# Fitting a minibinder to an MmcQ/YjbR family protein

A tryptophan sits on a loop at one side of this binding site, next to a stretch of strands bearing a phenylalanine, a histidine and a second tryptophan. The target is an MmcQ/YjbR family DNA-binding protein from Streptosporangiaceae, possibly a single domain of it.

Target sequence: MNEDEFTRHALSLPEVEQTTAYGPWGFALKVRGKSFAFIAMDGDVAHVKATREEQAAWAAEDPAAFEPSYSAGRFGWVLVRLPRADSGDVRELLTEAWRLTAPKRLLPKLSDADL

The binder is a helical, 80-residue miniprotein that initially meets the site mostly through its third helix.

Starting binder: SEEEEEENKRELERLAEESAKQIIEELEKQGLGSEEKKIYYVSLFYRGLAKVLELTDDPDDIFVNFDLIKHYVIKQIRSQ

Here is the predicted structure of the unmutated complex.
Amino acid sequence: MNEDEFTRHALSLPEVEQTTAYGPWGFALKVRGKSFAFIAMDGDVAHVKATREEQAAWAAEDPAAFEPSYSAGRFGWVLVRLPRADSGDVRELLTEAWRLTAPKRLLPKLSDADL
Amino acid sequence: SEEEEEENKRELERLAEESAKQIIEELEKQGLGSEEKKIYYVSLFYRGLAKVLELTDDPDDIFVNFDLIKHYVIKQIRSQ
């Protein structure tokens, strides 16, 4: 997966906004003011929110593409090496991150393309 | 407005950069050894981190931002 595909899928989810992170190092993807994903400025890596159980499962399934985020991994965040990651896997991970973060009343707004 | 918010962010970034330059210049004048400088910079980093964590209810964002900074810094070092 590449940066454009990552950002496009994230922005396709209900009420997602893209903002700068704290500084010039990347962008945050947010729903209702809460971050569920970040992408590095160069588009090589992203960080996506997950449960600790899902984080472990992704890292076990494809350790070349997925691993716990360095500092944020203790909170379930997954480091994604975008060039190495399957686009379908990353879309699933992003959609689940959105589901974990979005207010429950927004969940019915997911489209078939997001599933 | 969004334009004012973005300009405020850039201004804060400029202020922090200028402050960091002044601190570095001042420290370099003292003739400290490498280990002493590392102690000082690590201590300053921890104080900044503690202050940011006091200001947020969502520390995840802060820790992910450190991970982004690490990625960027490593690439810059290797490109030199």
């Amino acid at each position: 997966m590449n940066e454009d595909e990552f950002t496009r899928h994230a922005l396709s989810l209900p009420e997602v906004e893209q903002t700068t992170a704290y500084g010039p190092w990347g962008f945050a993807l947010k729903v209702r003011g809460k971050s569920f994903a970040f992408i590095a400025m160069d588009g090589d890596v992203a960080h996506v929110k997950a449960t600790r159980e899902e984080q472990a499962a992704w890292a076990a399934e494809d350790p070349a593409a997925f691993e716990p985020s360095y500092s944020a991994g203790r909170f379930g965040w997954v480091l994604v090496r975008l060039p190495r990651a399957d686009s379908g896997d990353v879309r699933e991970l992003l959609t689940e991150a959105w589901r974990l973060t979005a207010p429950k009343r927004l969940l019915p707004k997911l489209s078939d393309a997001d599933l | 407005s969004e334009e004012e918010e973005e300009e405020n962010k850039r201004e804060l970034e400029r202020l922090a950069e200028e402050s960091a330059k002044q601190i570095i210049e001042e420290l370099e004048k003292q003739g400290l050894g490498s280990e002493e400088k590392k102690i000082y910079y690590v201590s300053l980093f921890y104080r900044g981190l503690a202050k940011v964590l006091e200001l947020t209810d969502d520390p995840d964002d802060i820790f992910v931002n450190f991970d982004l900074i690490k990625h960027y810094v490593i690439k810059q070092i290797r490109s030199q």

All structures and binding changes here are computed, and none is measured in a laboratory. Each design alters the incumbent, the best binder so far, and is compared with it. Substitutions are always in the binder, and target residues are labelled as such.

## Design 1

On helix 3, binder Asp60 forms a salt bridge with target Lys49, hydrogen-bonds to target Trp77 and touches target Phe75. Binder Tyr72 rests on target Trp25. What does Asp60Trp/Tyr72Val do?

Prediction: Binding is essentially unchanged, so the starting binder remains the incumbent. Trp60 gives up the polar bonds and lies against target Phe38, Phe75 and Trp77, while Val72 only grazes target Trp25. Gains and losses may cancel.

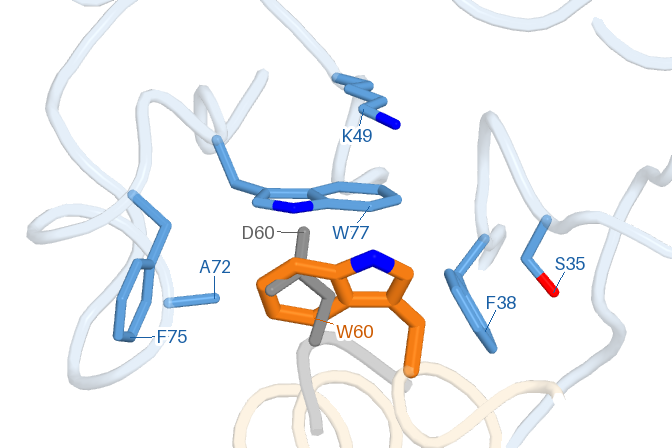
Asp60Trp near target Lys49, Phe75 and Trp77, with the old side chain gray, the new one orange and target residues blue. Only one of the repeated predictions is pictured each time, with dashes for its possible hydrogen bonds; some don't hold up in repeat predictions, and the text doesn't count them.

## Design 2

Binder Val64 sits among target Phe38, His47, Ala72 and Trp77. One turn along, binder Leu68 meets target Phe38 and Ala40. How does Val64Ile/Leu68Phe fare?

Prediction: The pair is expected to impair binding and is dropped. No reliable bound structure emerges. Both side chains stay hydrophobic but grow, so crowding is plausible, though either could be responsible.

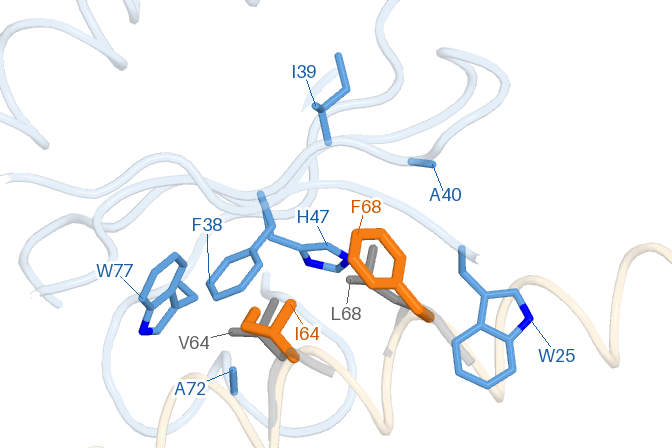
Val64Ile/Leu68Phe with target Trp25, Phe38, Ala40, His47 and Trp77.

## Design 3

Binder Ile62, on helix 3, touches target Tyr22, and Leu68 still faces target Phe38 and Ala40. What follows from Ile62Val/Leu68Ile?

Prediction: Modelled binding is impaired, and the incumbent stays. The binder's placement becomes uncertain. Isoleucine matches leucine in size but branches nearer the backbone, which may spoil the fit, although the trimming at 62 could also contribute.

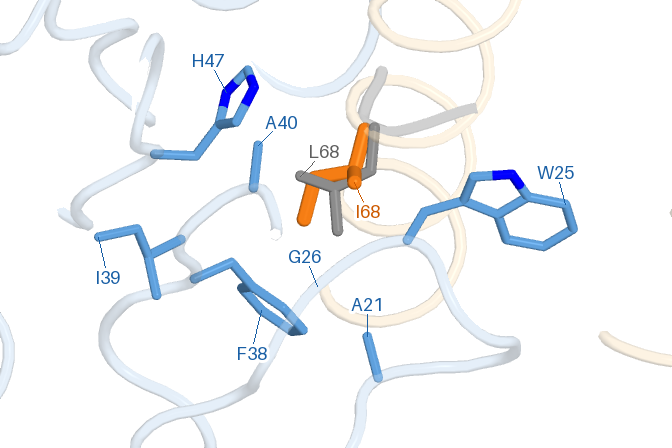
Leu68Ile with target Trp25, Phe38, Ala40 and His47.

## Design 4

Binder Asp60 bonds to target Lys49 and Trp77, beside target Phe75. What is the effect of Asp60Tyr alone?

Prediction: Tyrosine is predicted to impair binding and is discarded. There is no trustworthy complex to inspect. Losing the salt bridge cannot be the whole explanation, since Design 1 loses it too, and the difference remains unexplained.

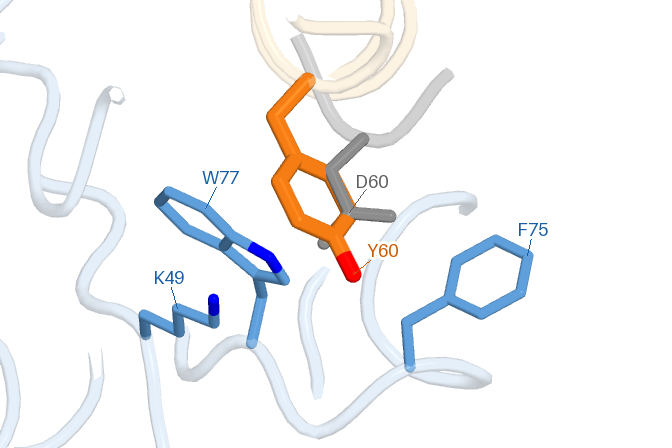
Asp60Tyr with target Lys49, Phe75 and Trp77.

## Design 5

Binder Gln30, on helix 1, has no lasting contact with the target. Binder Lys75, late in helix 3, forms salt bridges with target Asp42 and Asp44. Where does Gln30Ser/Lys75Asn lead?

Prediction: Computed binding improves, making this the new incumbent. Ser30 stays clear of the target, and Asn75 hydrogen-bonds to target Asp42. Binder Asn65 gains a hydrogen bond to target Trp25, while binder Leu68 adds target Trp25 and His47. The helix may seat better, but neither substitution can be credited separately.

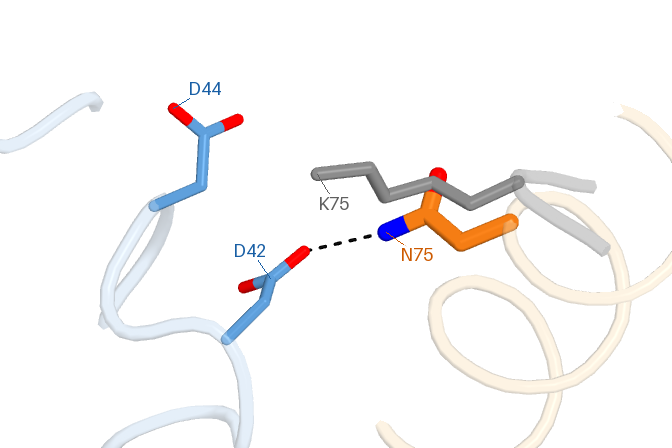
Lys75Asn with target Asp42 and Asp44.

## Design 6

On helix 3, binder His71 hydrogen-bonds to target Asp42 and touches target Val45. What happens with His71Tyr?

Prediction: Binding is expected to hold level, and the incumbent stands. Tyr71 preserves those contacts and reaches target Ala40, while binder Asp60 loses its salt bridge. Either ring seems adequate here, perhaps because both combine a flat face with a hydrogen-bonding group.

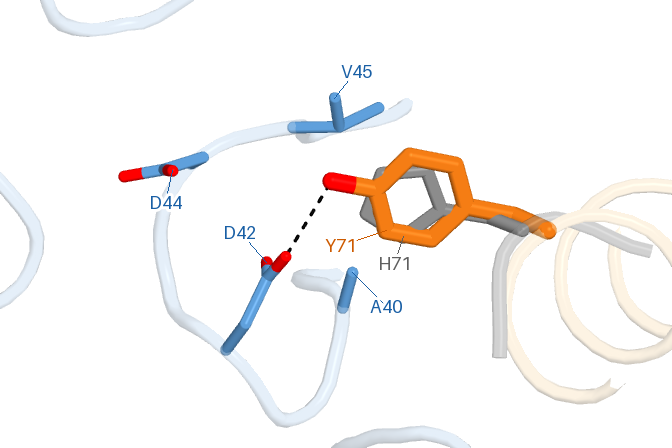
His71Tyr with target Ala40, Asp42 and Val45.

## Design 7

Binder Glu13, on helix 1, brushes the target loop from Tyr22 to Pro24. Binder Val64 nestles among target Phe38, His47, Ala72 and Trp77. How does Glu13Gly/Val64Ala compare?

Prediction: These substitutions impair predicted binding and are not kept. Gly13 makes no steady contact, and Ala64 retains only target Phe38 and Trp77. Alanine probably underfills the space, though glycine could also destabilize helix 1.

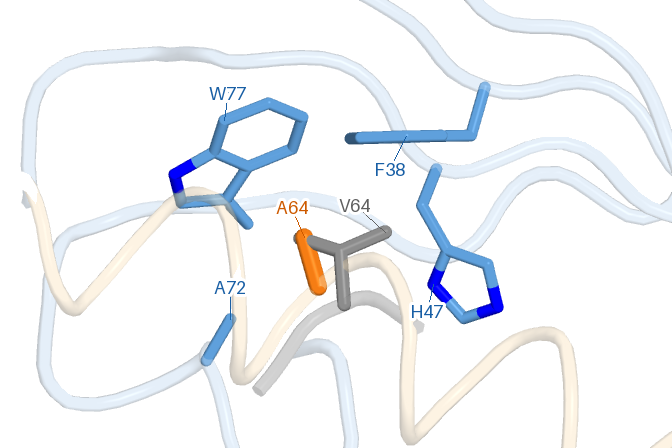
Val64Ala with target Phe38, His47, Ala72 and Trp77.

## Design 8

Binder Asp67, midway along helix 3, hydrogen-bonds to target Ser71 and the backbone of target Ser71 and Ala72. Binder Leu68 now contacts target Trp25, Phe38, Ala40 and His47. What comes of Asp67Leu/Leu68Glu?

Prediction: The pair is predicted to impair binding severely and is rejected. No convincing binding mode remains. Leucine cannot make the aspartate's hydrogen bonds, and glutamate brings charge to a largely nonpolar patch, so either could do the damage.

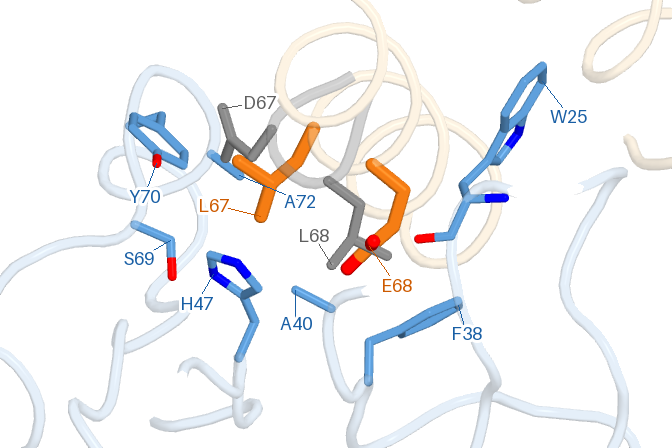
Asp67Leu/Leu68Glu with target Trp25, Phe38, His47, Tyr70 and Ala72.

## Design 9

Binder Phe63 lies against target Ser71, Ala72 and Phe75, next to Val64 and its target partners Phe38, His47, Ala72 and Trp77. What does Phe63Trp/Val64Phe bring?

Prediction: Binding is impaired in the model, so the incumbent continues. Trp63 keeps only target Phe75, Phe64 loses target Ala72, and binder Asp60 no longer hydrogen-bonds to target Trp77. The larger rings may push this part of the helix out of position.

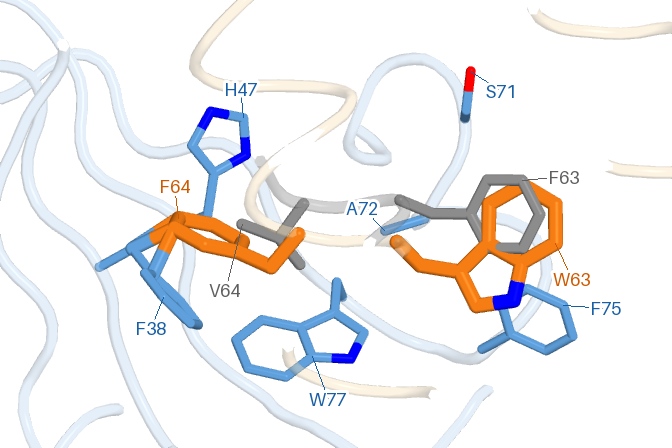
Phe63Trp/Val64Phe with target Phe38, Ala72, Phe75 and Trp77.

## Design 10

Binder Leu68 occupies the patch formed by target Trp25, Phe38, Ala40 and His47, while binder Asn75 hydrogen-bonds to target Asp42. How does Leu68Asn/Asn75Gln perform?

Prediction: Expected binding is badly impaired, and both substitutions are dropped. The complex cannot be modelled with confidence. Burying a polar amide at 68 is the likelier cause, though the longer side chain at 75 is not tested alone.

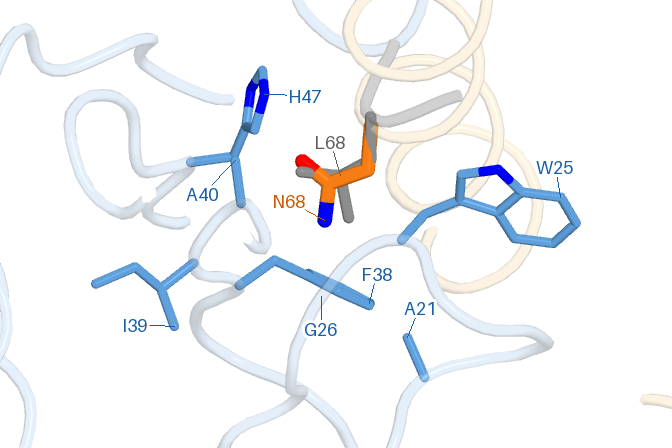
Leu68Asn with target Trp25, Phe38, Ala40 and His47.

## Design 11

Binder Glu2, at the start of helix 1, lies near the like charge of target Glu17. What does the reversal Glu2Arg do?

Prediction: It makes no appreciable difference to computed binding and is not adopted. Arg2 does form a salt bridge with target Glu17, but a peripheral ion pair probably gains little when water competes for both charges.

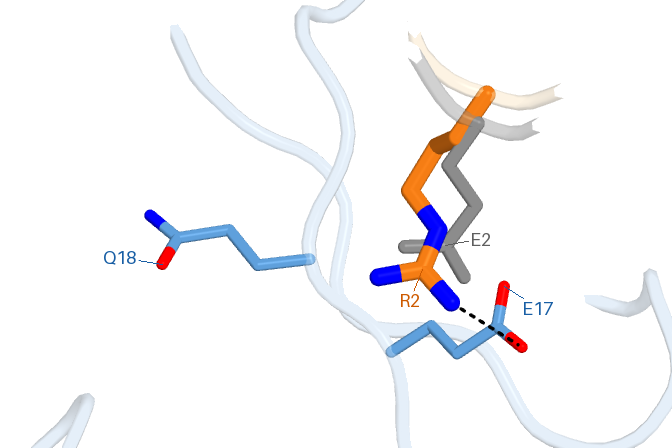
Glu2Arg with target Glu17 and Gln18.

## Design 12

Binder Ile69, on helix 3, leans on target Trp25. What results from Ile69Tyr?

Prediction: This substitution is predicted to impair binding and is set aside. Tyr69 still touches the tryptophan, but binder Asn65 loses its hydrogen bond to it and binder Tyr72 loses target Pro24. The bulkier ring may disturb the fit along this loop, outweighing contacts gained elsewhere.

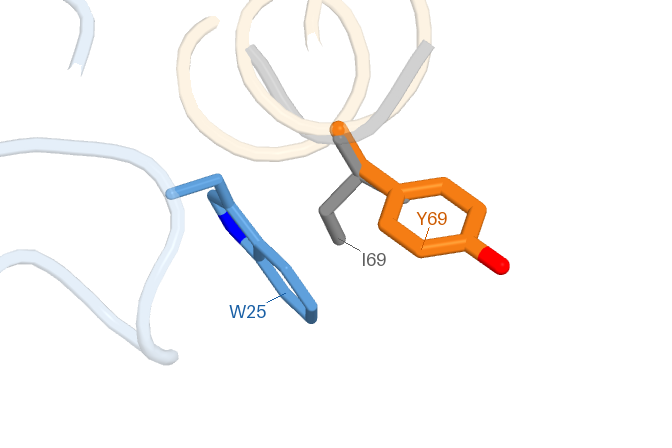
Ile69Tyr with target Trp25.

## Design 13

Binder Leu68 rests against target Trp25, Phe38, Ala40 and His47. How does the single substitution Leu68His fare?

Prediction: Modelled binding is sharply impaired, leaving the incumbent in place. The binder finds no dependable position. A flat, polar ring is probably a poor stand-in for leucine, and here position 68 alone accounts for the result.

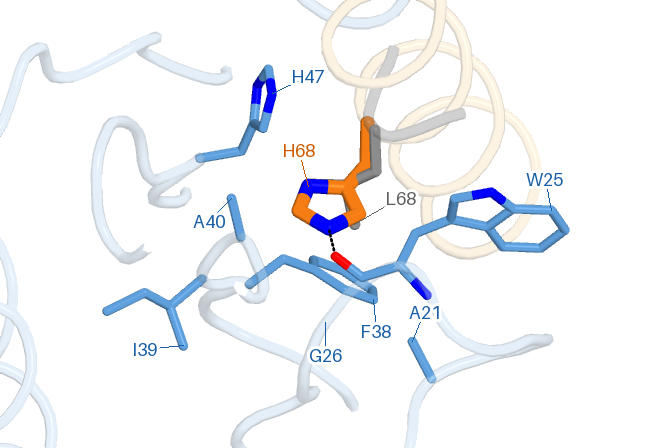
Leu68His with target Trp25, Phe38, Ala40 and His47.

## Design 14

Early in helix 3, binder Asp61 hydrogen-bonds to target Ser35 and touches target Phe38. What is the effect of Asp61Gln?

Prediction: Binding is expected to stay about the same, and aspartate is retained. Gln61 reproduces both contacts, suggesting that a neutral hydrogen-bonding group serves as well as a charged one.

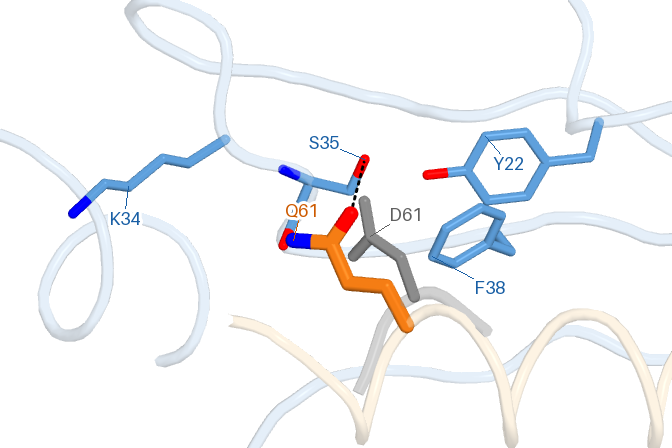
Asp61Gln with target Tyr22, Ser35 and Phe38.

## Design 15

With binder Leu68 still facing target Trp25, Phe38, Ala40 and His47, what happens with Leu68Val?

Prediction: Valine greatly impairs predicted binding and is discarded. No credible complex forms. Hydrophobicity alone appears insufficient, as the shorter side chain may not reach across the patch. Taken together, the variants at 68 suggest that leucine's shape matters too.

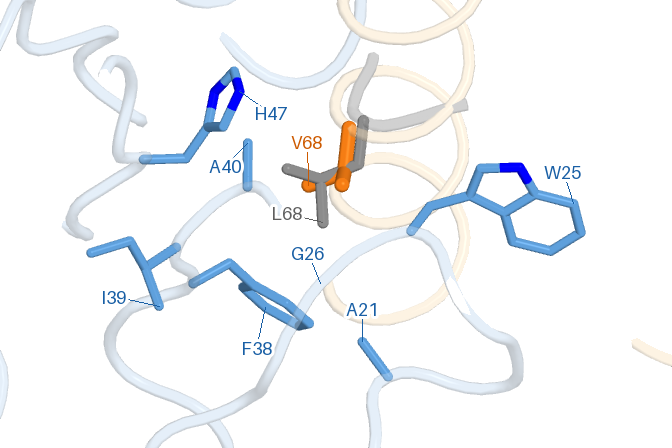
Leu68Val with target Trp25, Phe38, Ala40 and His47.

## Design 16

Binder Ser19, on helix 1, makes no consistent contact with the target. What does Ser19Asn do?

Prediction: It is predicted to improve binding greatly and becomes the incumbent. Asn19 touches target Tyr70 and hydrogen-bonds to target Ser71. Binder Leu15 now meets target Ser71, and binder Gln22 hydrogen-bonds to target Tyr70, while binder Lys9 releases target Thr20. The longer amide seems to favor a shifted arrangement in which helix 1 grips this side of the site.

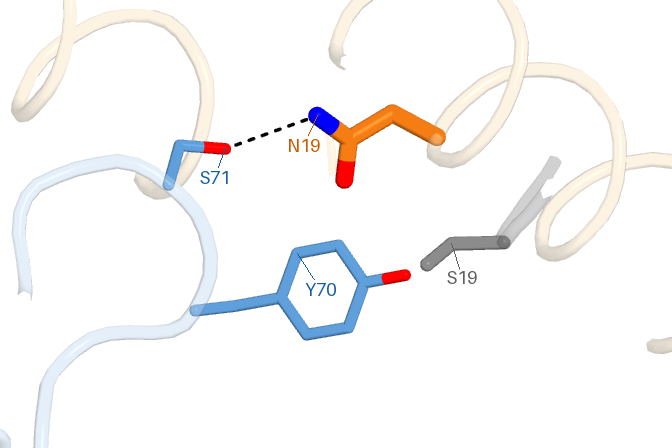
Ser19Asn with target Tyr70 and Ser71, the old binder overlaid on the new pose.

## Design 17

On helix 1, binder Glu11 lies against target Arg74, and binder Gln22 hydrogen-bonds to target Tyr70. Where does Glu11Asp/Gln22Met lead?

Prediction: Computed binding is strongly impaired, so the incumbent holds. Neither new residue keeps a steady contact, and binder Leu15 and Asn19 lose theirs with target Tyr70 or Ser71. Aspartate may be too short, and methionine lacks the amide. Either could undo the arrangement of helix 1.

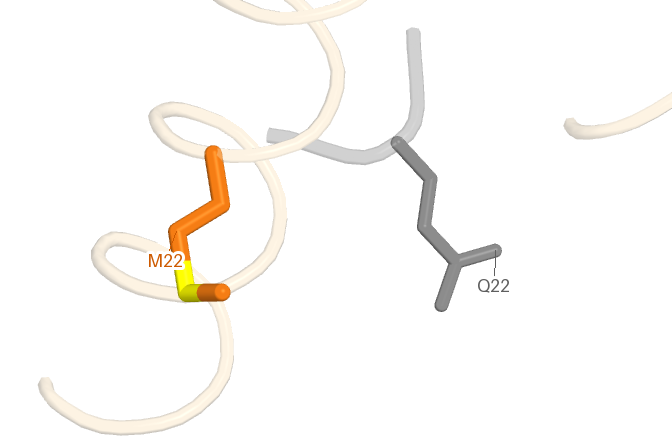
Gln22Met, with the old binder overlaid on the new pose and no target residue near enough to draw.

## Design 18

Binder Tyr72 rests on target Pro24 and Trp25, while binder Ile74, also on helix 3, has no persistent target contact. How does Tyr72Phe/Ile74Phe compare?

Prediction: The pair is expected to improve binding and is carried forward. Phe72 keeps the same partners, and Phe74 stays off the target. Binder Leu15 gains target Tyr70 and the binder Phe63 backbone bonds to target Ser71, yet Asn19 loses its contacts. Repacking within the binder is possible, but the contacts neither explain the gain nor assign it to one substitution.

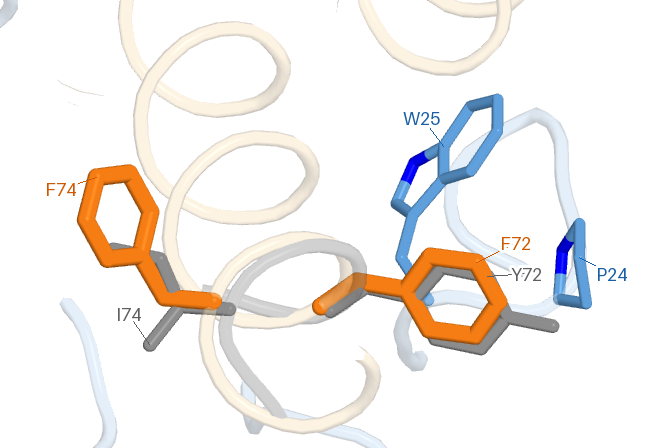
Tyr72Phe/Ile74Phe with target Pro24 and Trp25.

## What the target wants

Design 18 is the best overall, carrying Ser19Asn/Gln30Ser/Tyr72Phe/Ile74Phe/Lys75Asn. Its interface is confidently modelled, and its predicted binding is far better than the starting binder's.

Final binder: SEEEEEENKRELERLAEENAKQIIEELEKSGLGSEEKKIYYVSLFYRGLAKVLELTDDPDDIFVNFDLIKHFVFNQIRSQ

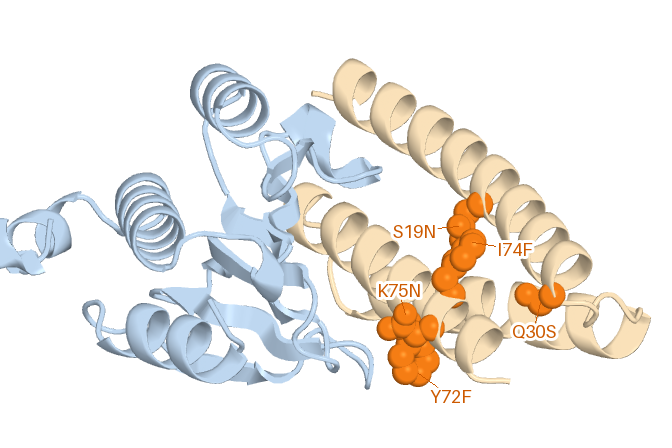
The final complex, with the target pale blue, the binder pale orange and side chains that differ from the start as orange spheres.

The predictions favor a closely fitted hydrophobic core on binder helix 3: leucine at 68 against target Trp25, Phe38, Ala40 and His47, valine at 64 beside target Trp77, and phenylalanine at 63 against target Phe75. Binder Asp67 adds hydrogen bonds around target Ser71. The evidence is firmest for Leu68, since 63, 64 and 67 change only in pairs. Against target Trp25, the predictions favor isoleucine over tyrosine at binder position 69, and the best design has phenylalanine at 72.

They also favor binder helix 1 lying along target Tyr70, Ser71 and Arg74, held by Glu11, Leu15 and Gln22. Asparagine at 19 brings that arrangement about, although its own contacts do not persist. Toward the edges, the models accept histidine or tyrosine at binder position 71, aspartate or glutamine at 61, and a neutral asparagine at 75 facing target Asp42.

The predictions argue against resizing the core side chains, putting polar groups at 68 or tyrosine at 60, and stripping helix 1 of its polar contacts. They give little reason to pursue extra salt bridges at the rim.